Nanobody variants against ribosome-binding factor A

The target is ribosome-binding factor A from a Cloacimonadota bacterium, possibly one domain of it.

Target sequence: MSSIRIMRLQKELGRLFNAVINNKIRDPRLQWISFSAIKLSSDMQYAKVYFTFMNEKETPESLTKLLTRSSGVFKKEIATAKMMRIIPELTFIYDSVEEEAGKLDKIFAKIEKEKKDY

Starting nanobody, numbered sequentially from its first residue: QVQLVESGGGLVQAGGSLTLSCVASGRTFSVLVMGWFRQAPGKEREFVAAIRWSTGNTNYADSVKGRFTISRDDAKNTVYLQMNSLKPEETAVYYCAAATRLRGSFSAESFDYWGQGTQVTVSS

Backbone model:
């Protein structure tokens, strides 16, 4: 499968998975999740599903467990949409990239403030 | 990119009700969450309520649960805050806020766009 077709499929899966959260999952703990990226293995048997969330009480670990328990719902929707010949196994991964960048920005801001005071 | 304009603030007696409105304009397709914050004199902005735009799911600060209701009107790009059984300590400037990412906690740092605020004064 060409890289363009793989990239298109990954984007379509992302849209499908966000629609599943909106329309098929009723657990209130999952209602503040957004899927930021889906990465398929070269043989398309495995998918890394990256997510972010807004929540006071939940952790990346707790939501990863809840999403993993819900894998069947996502796989069923892939099959129903006939998007893939082989339905991949799903691994849900918290997308920490922006969070890590924000930590660095705060560290730099603190350093600059300390330099000014020095 | 996204402009927020609040209205509906004013003076109300304790135990009374008031509805705030916030109209969003500009690149509103990017907004994932709308919310309300408030800031009393000498205090930091505190979270009041939020609504996930696509689903209508809501979250409330414990102090307002059961008394305040956040809602939306998609056609008008408007979010509302219905405030019932108001208390004098709820006197504050109320701010509408919008987030373009589902990331972080329900705190001011998670919201990208802000209105100028509307004063709510609750008298005894």
């Amino acid at each position: 499968m060409s890289s363009i077709r793989i990239m298109r499929l990954q984007k379509e899966l992302g849209r499908l998975f966000n629609a599943v959260i909106n329309n098929k999952i009723r657990d209130p703990r999952l209602q503040w999740i957004s899927f930021s990226a889906i990465k398929l293995s070269s043989d398309m048997q495995y998918a890394k599903v990256y997510f972010t969330f807004m929540n006071e009480k939940e952790t990346p670990e707790s939501l990863t467990k809840l999403l993993t328990r819900s894998s069947g719902v996502f796989k069923k929707e892939i099959a129903t949409a006939k998007m893939m010949r082989i339905i991949p196994e799903l691994t849900f991964i918290y997308d920490s990239v922006e969070e890590e960048a924000g930590k660095l920005d705060k560290i730099f801001a603190k350093i600059e403030k300390e330099k000014k005071d020095y | 990119q996204v402009q927020l304009v609040e209205s509906g603030g004013g003076l109300v007696q304790a135990g009374g009700s008031l509805t705030l409105s916030c109209v969003a304009s500009g690149r509103t397709f990017s907004v994932l969450v709308m919310g309300w914050f408030r800031q009393a004199p000498g205090k930091e902005r505190e979270f009041v309520a939020a609504i996930r735009w696509s689903t209508g799911n809501t979250n409330y600060a414990d102090s307002v649960k059961g008394r305040f209701t956040i809602s939306r009107d998609d056609a008008k790009n408007t979010v509302y805050l219905q405030m019932n059984s108001l208390k004098p300590e709820e006197t504050a400037v109320y701010y509408c806020a919008a987030a373009t990412r589902l990331r972080g906690s329900f705190s001011a740092e998670s919201f990208d766009y802000w209105g100028q605020g509307t004063q709510v004064t609750v008298s005894s």

Structures and binding changes alike are computed with a structure prediction model, not measured in the lab.

1. Problem: Does L102M + S105L + S110V, three edits in CDR3 of the nanobody, improve binding to the target?

Solution: No, it is predicted to make binding worse. In the parent sequence, Leu102 packs on the target's Trp32, Ser34 and Phe53. Met102 keeps the backbone hydrogen bonds to Thr52 and Phe53 but trades the Phe53 packing for Met54. Leu105 still packs on Glu56, and Val110 now packs on Met54. One likely factor is that an apolar leucine gains little beside the charged Glu56. The parent sequence stays.

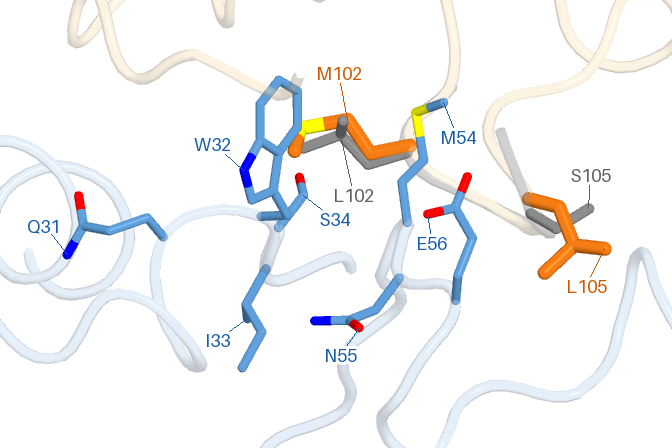
Close-up of the L102M and S105L edits, with the old side chains in gray, the new ones in orange and target residues Trp32, Ser34, Met54 and Glu56 among those in blue. Dashes in these pictures mark polar contacts in a single prediction; only those that persist from model to model count as bonds in the text.

2. Problem: Does the L102G + F106Y variant, with two edits in CDR3, enhance binding of the binder to the target?

Solution: No, it is predicted to reduce binding, and by a large margin. The model finds no placement it trusts for this variant, so there are no new contacts to compare. At stake are Leu102's packing on Trp32, Ser34 and Phe53, and Phe106's packing on Trp32, Met54, Asn55 and Glu56. Glycine has no side chain to fill leucine's place, which probably contributes, though the two edits can't be separated. The parent sequence stays.

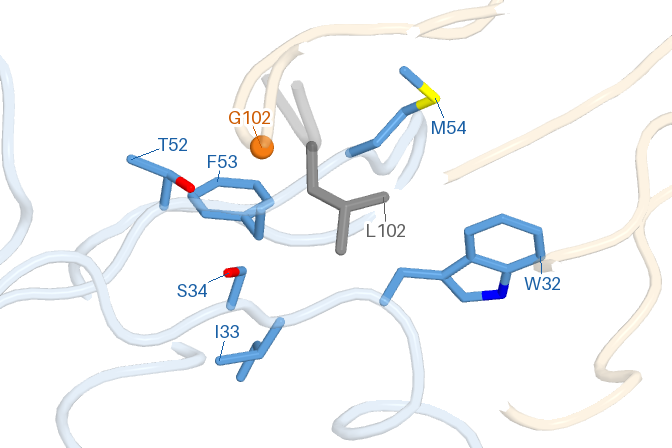
Close-up of the L102G edit laid onto the earlier design's pose, with target residues Trp32, Ser34, Thr52 and Phe53 among those drawn.

3. Problem: Classify the T55H + L102Q variant, one edit in CDR2 and one in CDR3, as affinity-enhancing, affinity-reducing or neutral toward the target.

Solution: Affinity-reducing by prediction, and strongly so. Again the model cannot settle on a binding pose. In the parent sequence, Thr55 packs on the target's Asn22, while Leu102 sits against Trp32 and Phe53. Glutamine is polar, so it is probably a poor match for those aromatic neighbors. How much His55 adds to the loss is unknown. The parent sequence stays.

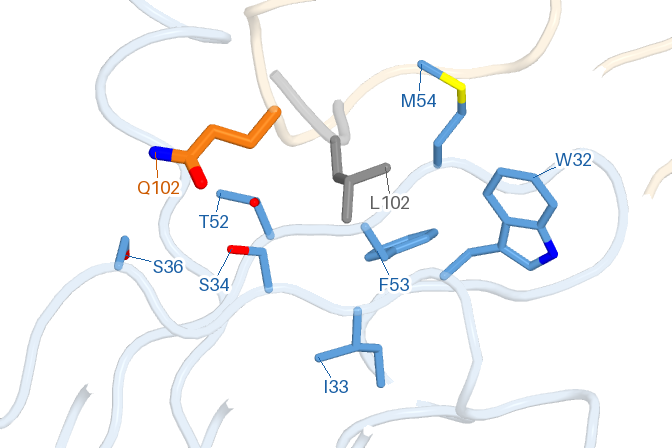
Close-up of the L102Q edit laid onto the earlier design's pose, with target residues Trp32, Ser34, Thr52 and Phe53 among those drawn.

4. Problem: We would like to know, if possible, whether the T55G + G104D + F106Y variant, edited once in CDR2 and twice in CDR3, should be considered a downgrade from the parent sequence.

Solution: Yes, a downgrade by prediction, and a large one. No reliable pose emerges. In the parent sequence, Gly104 forms backbone-to-backbone hydrogen bonds with the target's Phe53 and Asn55, Thr55 packs on Asn22, and Phe106 packs near Glu56. Asp104 brings negative charge to a region that already holds Glu56 and Glu98, so repulsion is a plausible part of the loss. The parent sequence stays.

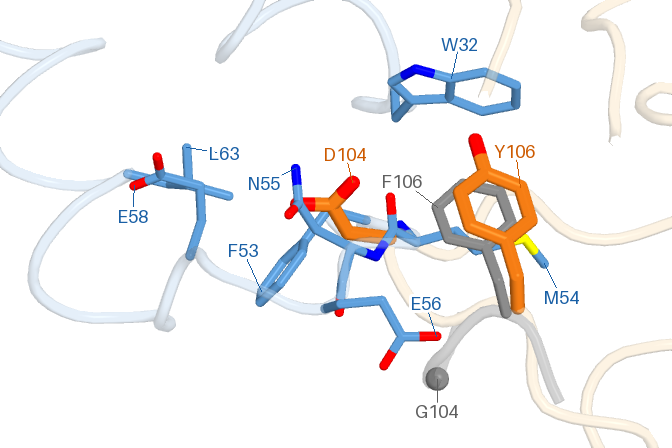
Close-up of the F106Y and G104D edits laid onto the earlier design's pose, with target residues Trp32, Phe53, Met54, Asn55 and Glu56 among those drawn.

5. Problem: Would R52K + G104A + S110N, one edit in CDR2 and two in CDR3, likely compromise the hold of the binder on the target?

Solution: Yes, the prediction is that the hold is badly compromised. The variant has no dependable pose. In the parent sequence, Arg52 hydrogen-bonds to the backbone of the target's Gln31 and Ile33 and packs on Trp32, Gly104 makes its backbone hydrogen bonds, and Ser110 only grazes Met54. Lysine keeps arginine's positive charge, and alanine is a small change from glycine, so the size of the drop is hard to explain from the contacts. The parent sequence stays.

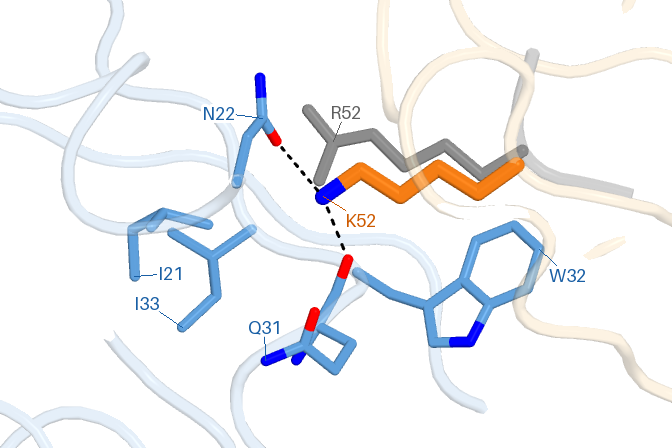
Close-up of the R52K edit, with target residues Ile21, Asn22, Gln31, Trp32 and Ile33 drawn.

6. Problem: Does S54A + G104R, one edit in CDR2 and one in CDR3, improve binding to the target?

Solution: Yes, it is predicted to. Arg104 packs on the target's Phe53, Pro60 and Tyr94 and forms a salt bridge with Glu99, where glycine had no side chain to offer. The backbone hydrogen bond to Asn55 survives, but the one to Phe53 goes, and Leu102 shifts, losing Trp32 and its own backbone hydrogen bonds. Residue 54 has only slight contact with Asn22 before and after. The new positive charge beside Glu99 probably helps, though the edits are not tested apart. This variant becomes the parent sequence.

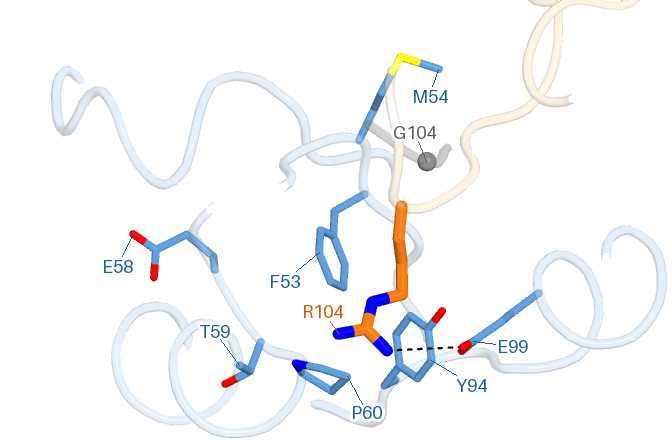
Close-up of the G104R edit, with target residues Phe53, Pro60, Tyr94 and Glu99 among those drawn.

7. Problem: Does the N57H + R103Y + S107D variant, one edit in CDR2 and two in CDR3, enhance binding of the binder to the target?

Solution: No, it is predicted to reduce binding greatly. His57 still packs on the target's Gln31 and Trp32, and Asp107 even gains a salt bridge with Lys106. The visible cost is at residue 103, where arginine packs on Glu98 and Gly102, hydrogen-bonds to the Glu98 backbone and pairs with Asp105. Tyr103 keeps only the Glu98 packing. Losing a positive charge beside acidic residues is a likely contributor. The parent sequence stays.

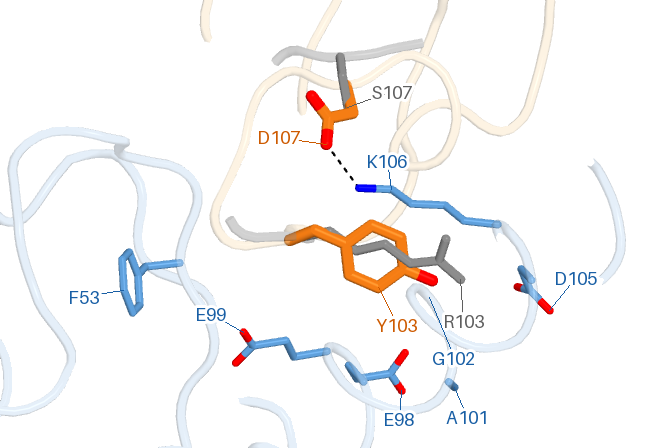
Close-up of the R103Y and S107D edits, with target residues Glu98, Gly102, Asp105 and Lys106 among those drawn.

8. Problem: Classify the A54Y + T55Q variant, with neighboring edits in CDR2, as affinity-enhancing, affinity-reducing or neutral toward the target.

Solution: Affinity-reducing by prediction, with a large drop. Gln55 keeps its packing on the target's Asn22 and adds a hydrogen bond to it, while Tyr54 touches Asn22 as lightly as Ala54 does. Elsewhere, Arg52 loses its hydrogen bond to Asn22, Arg103 its packing on Gly102, and Phe111 its packing on Met54. Two bulkier side chains may disturb the neighboring contacts, outweighing the local gain. The parent sequence stays.

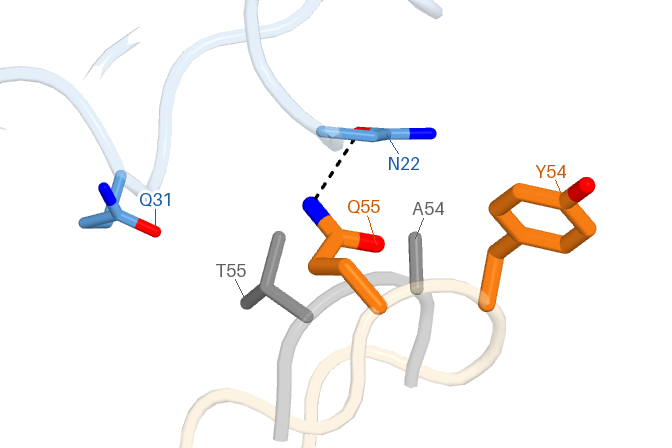
Close-up of the T55Q and A54Y edits, with target residues Asn22 and Gln31 drawn.

9. Problem: We would like to know, if possible, whether the T55V + R103Q variant, one edit in CDR2 and one in CDR3, should be considered a downgrade from the parent sequence.

Solution: Yes, a steep downgrade by prediction. Val55 still packs on the target's Asn22, but Arg52 loses its hydrogen bond there. Gln103 gives up the arginine's packing on Glu98 and its salt bridge with Asp105, leaving only glancing contacts. New packing of Asn59 on Trp32 and a backbone hydrogen bond from Arg104 to Glu56 do not make up for it. Glutamine is uncharged, so it cannot replace the ionic pairing, a probable part of the loss. The parent sequence stays.

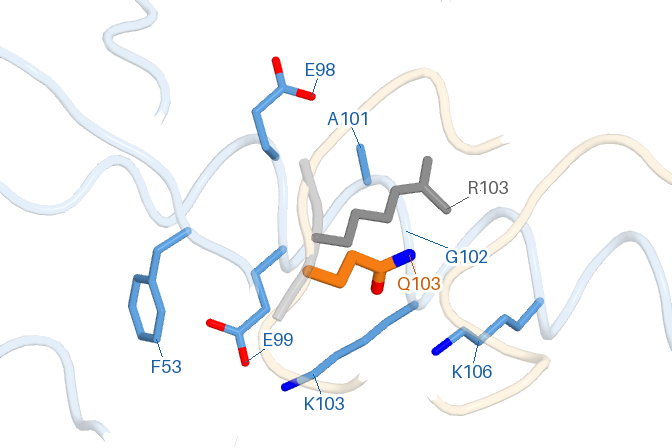
Close-up of the R103Q edit, with target residues Phe53, Glu98, Gly102 and Lys106 among those drawn.

10. Problem: Would L102Q + F106V, both in CDR3, likely compromise the hold of the binder on the target?

Solution: Yes, severely, according to the prediction, and the model offers no pose worth reading. In the parent sequence, Leu102 now packs on the target's Ile33, Ser34, Thr52, Phe53 and Met54, and Phe106 packs on Trp32, Met54 and Glu56. Glutamine is polar and valine is smaller than phenylalanine, so the pair probably weakens the apolar center of the contact. The parent sequence stays.

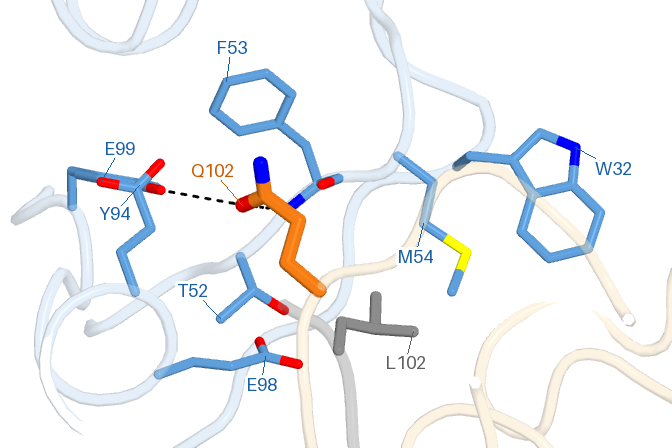
Close-up of the L102Q edit, with target residues Trp32, Thr52, Phe53 and Met54 among those drawn.

11. Problem: Does R52T + N59L + L102M, two edits in CDR2 or beside it and one in CDR3, improve binding to the target?

Solution: No, it is predicted to make binding far worse, with no trustworthy pose. In the parent sequence, Arg52 hydrogen-bonds to the target's Asn22 and to the backbone of Gln31 and Ile33, and packs on Trp32. Asn59 only brushes Trp32, and Leu102 packs on five target residues. Threonine is shorter than arginine and uncharged, so it probably cannot keep all of those contacts. The other two edits may also contribute. The parent sequence stays.

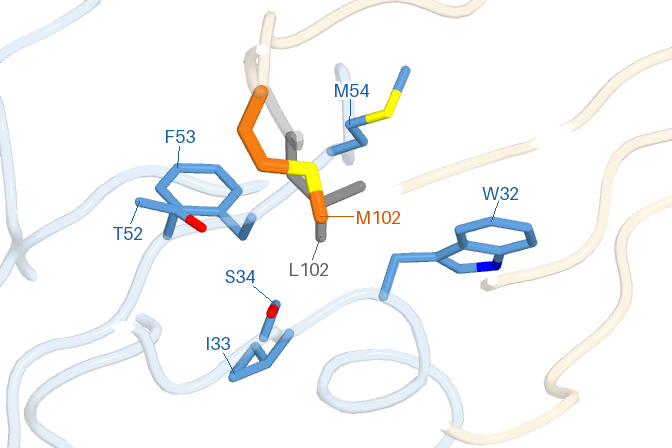
Close-up of the L102M edit, with target residues Ile33, Ser34, Thr52, Phe53 and Met54 among those drawn.

12. Problem: Does the R52K + R104G variant, one edit in CDR2 and one in CDR3, enhance binding of the binder to the target?

Solution: No, binding is predicted to be about unaltered. Lys52 keeps the hydrogen bonds to the target's Asn22 and the Gln31 backbone, but not the one to Ile33. Gly104 gives up the packing on Phe53, Pro60 and Tyr94 and the salt bridge with Glu99. In return it regains a backbone hydrogen bond to Phe53, and Leu102 recovers Trp32 and its backbone hydrogen bonds. These gains and losses may roughly cancel. The parent sequence stays, with Arg52 and Arg104.

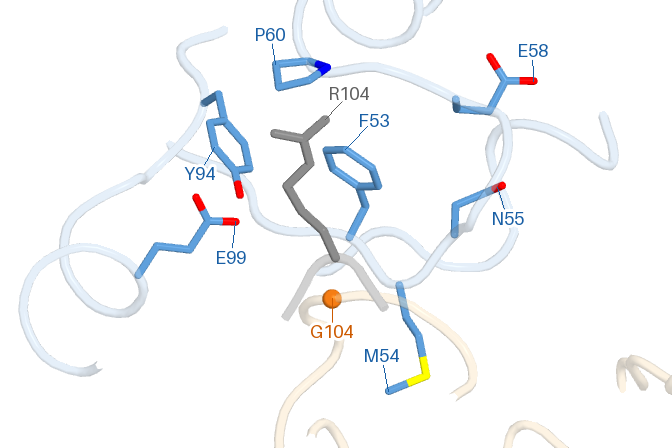
Close-up of the R104G edit, with target residues Phe53, Asn55, Pro60, Tyr94 and Glu99 among those drawn.

13. Problem: Classify the T55Y + S105Y variant, one edit in CDR2 and one in CDR3, as affinity-enhancing, affinity-reducing or neutral toward the target.

Solution: Affinity-reducing by prediction. Both tyrosines hold the old contacts, Tyr55 on the target's Asn22 and Tyr105 on Glu56. The change shows up next door: Arg104 loses its packing on Pro60 and its salt bridge with Glu99, gaining a hydrogen bond to the Glu58 backbone, and Phe111 comes off Met54. The bulk of Tyr105 may be what disturbs its neighbor Arg104. The parent sequence stays.

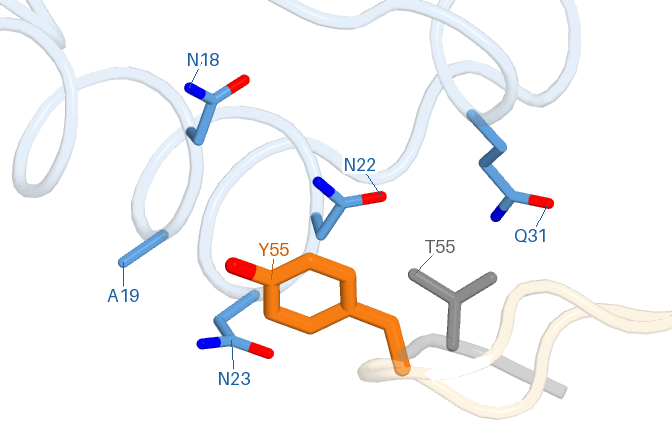
Close-up of the T55Y edit, with target residues Asn22 and Gln31 among those drawn.

14. Problem: We would like to know, if possible, whether the R52K + T55S + S107G variant, two edits in CDR2 and one in CDR3, should be considered a downgrade from the parent sequence.

Solution: No, an upgrade by prediction. Lys52 keeps every hydrogen bond of Arg52, to the target's Asn22 and to the backbone of Gln31 and Ile33, and packs on Gln31 as well as Trp32. Ser55 still packs on Asn22, and Gly107 grazes Glu56 as serine did. Arg103 swaps its salt bridge with Asp105 for one with Glu98. The edits are conservative in charge or size, which fits the preserved contacts, but none can be singled out for the gain. This variant becomes the parent sequence.

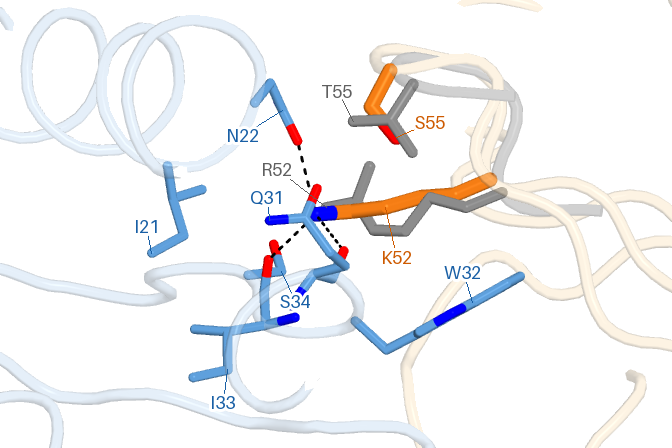
Close-up of the R52K and T55S edits, with target residues Asn22, Gln31, Trp32 and Ile33 among those drawn.

15. Problem: Would A54I + G107K, one edit in CDR2 and one in CDR3, likely compromise the hold of the binder on the target?

Solution: Yes, the hold is predicted to weaken. Yet the listed contacts hardly move: Ile54 packs on the target's Asn22 as Ala54 does, and Lys107 stays at the edge of Glu56 without forming a salt bridge. The contacts therefore do not explain the loss. The parent sequence stays.

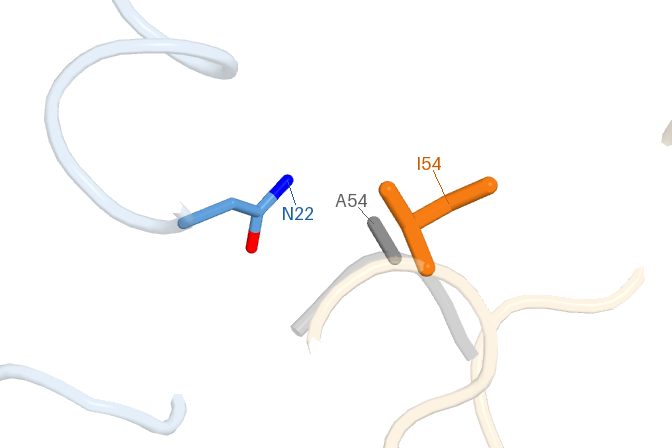
Close-up of the A54I edit, with target residue Asn22 drawn.

16. Problem: Does L102Y + S110R + F111M, three edits in or beside CDR3, improve binding to the target?

Solution: No, it is predicted to make binding far worse. Tyr102 keeps all of Leu102's packing and adds the target's Trp32, and Arg104 gains backbone hydrogen bonds to Phe53 and Asn55. Against that, Met111 barely reaches Met54, which Phe111 packs on, Arg110 finds no lasting partner, and Lys52 loses its hydrogen bond to the Ile33 backbone. The larger, more polar tyrosine may fit less well than leucine, but the edits can't be told apart. The parent sequence stays.

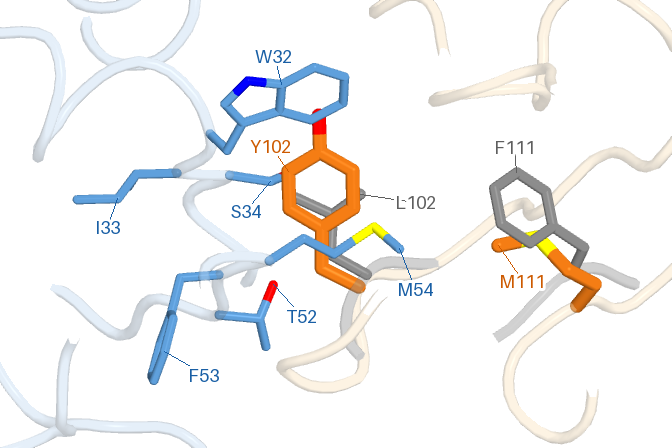
Close-up of the L102Y and F111M edits, with target residues Trp32, Ile33, Phe53 and Met54 among those drawn.

17. Problem: Does the V31L + N57V variant, one edit in CDR1 and one in CDR2, enhance binding of the binder to the target?

Solution: Yes, it is predicted to enhance binding. Val57 gives up Asn57's hydrogen bond to the target's Gln31 but still packs on Gln31 and Trp32. Residue 31 has no lasting target contact before or after. Meanwhile Arg101 packs on Thr52 and gains a hydrogen bond to the Asp95 backbone and a salt bridge with Asp95. An apolar valine probably suits the neighboring Trp32, though the edits are not separated. This variant becomes the parent sequence.

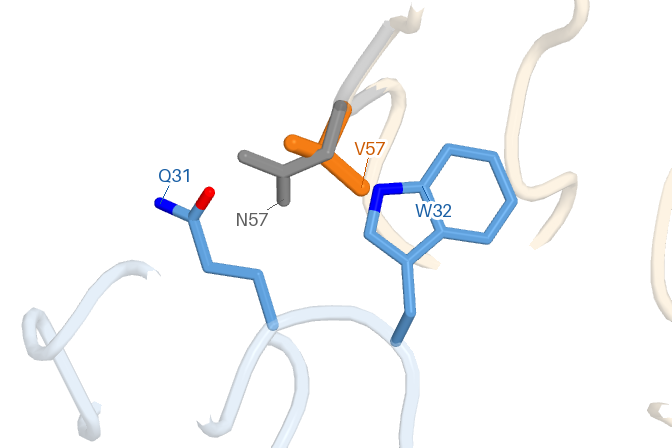
Close-up of the N57V edit, with target residues Gln31 and Trp32 drawn.

The last variant is the overall best, and it is predicted to bind far better than the starting nanobody.

Final nanobody: QVQLVESGGGLVQAGGSLTLSCVASGRTFSLLVMGWFRQAPGKEREFVAAIKWASGVTNYADSVKGRFTISRDDAKNTVYLQMNSLKPEETAVYYCAAATRLRRSFGAESFDYWGQGTQVTVSS

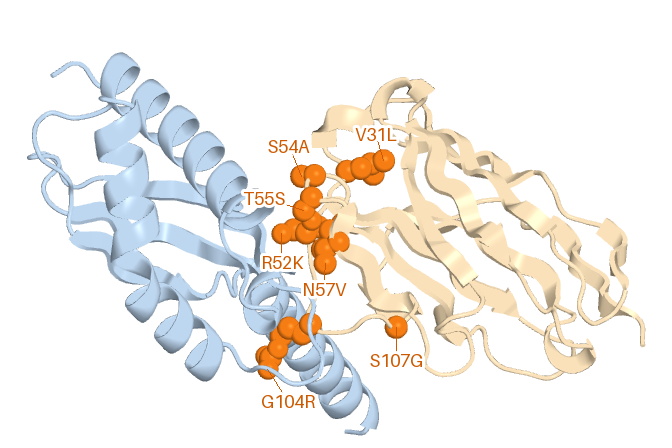
The whole final complex, with the target in pale blue, the binder in pale orange and the side chains that differ from the start as orange spheres.

What this target wants from a binder

The predictions favor a compact apolar center with positive charge around it. At the center, Leu102 and Phe106 meet the target's Trp32, Phe53 and Met54. No replacement at either position appears in an improved variant, whether polar, smaller, larger or close in character, although each was tried alongside other edits. Keeping both residues is the safer choice.

Around them, the target's Asp95, Glu98 and Glu99 favor arginine. Arg101 and Arg103 pair with this acidic patch, and both variants that replace Arg103 with an uncharged residue fall far behind. Arg104 is less certain: it arrives with a gain, yet returning to glycine alongside R52K comes out about even. Aspartate there looks best avoided.

In CDR2, position 52 wants a long, positively charged side chain that can hydrogen-bond around Asn22 and Gln31. Lysine serves as well as arginine in some combinations, while threonine appears only in a failing one. Positions 54 and 55, against Asn22, favor small residues such as alanine and serine; every bulkier choice tried there comes with a loss. At position 57, valine against Trp32 looks favorable, with the credit shared with V31L.

At the edge, Ser105 beside Glu56 is best left small, since leucine and tyrosine both appear in weaker variants. Glycine at 107 is acceptable, whereas aspartate and lysine come with losses. A new contact is not enough by itself: several variants gain one and are still predicted to bind worse.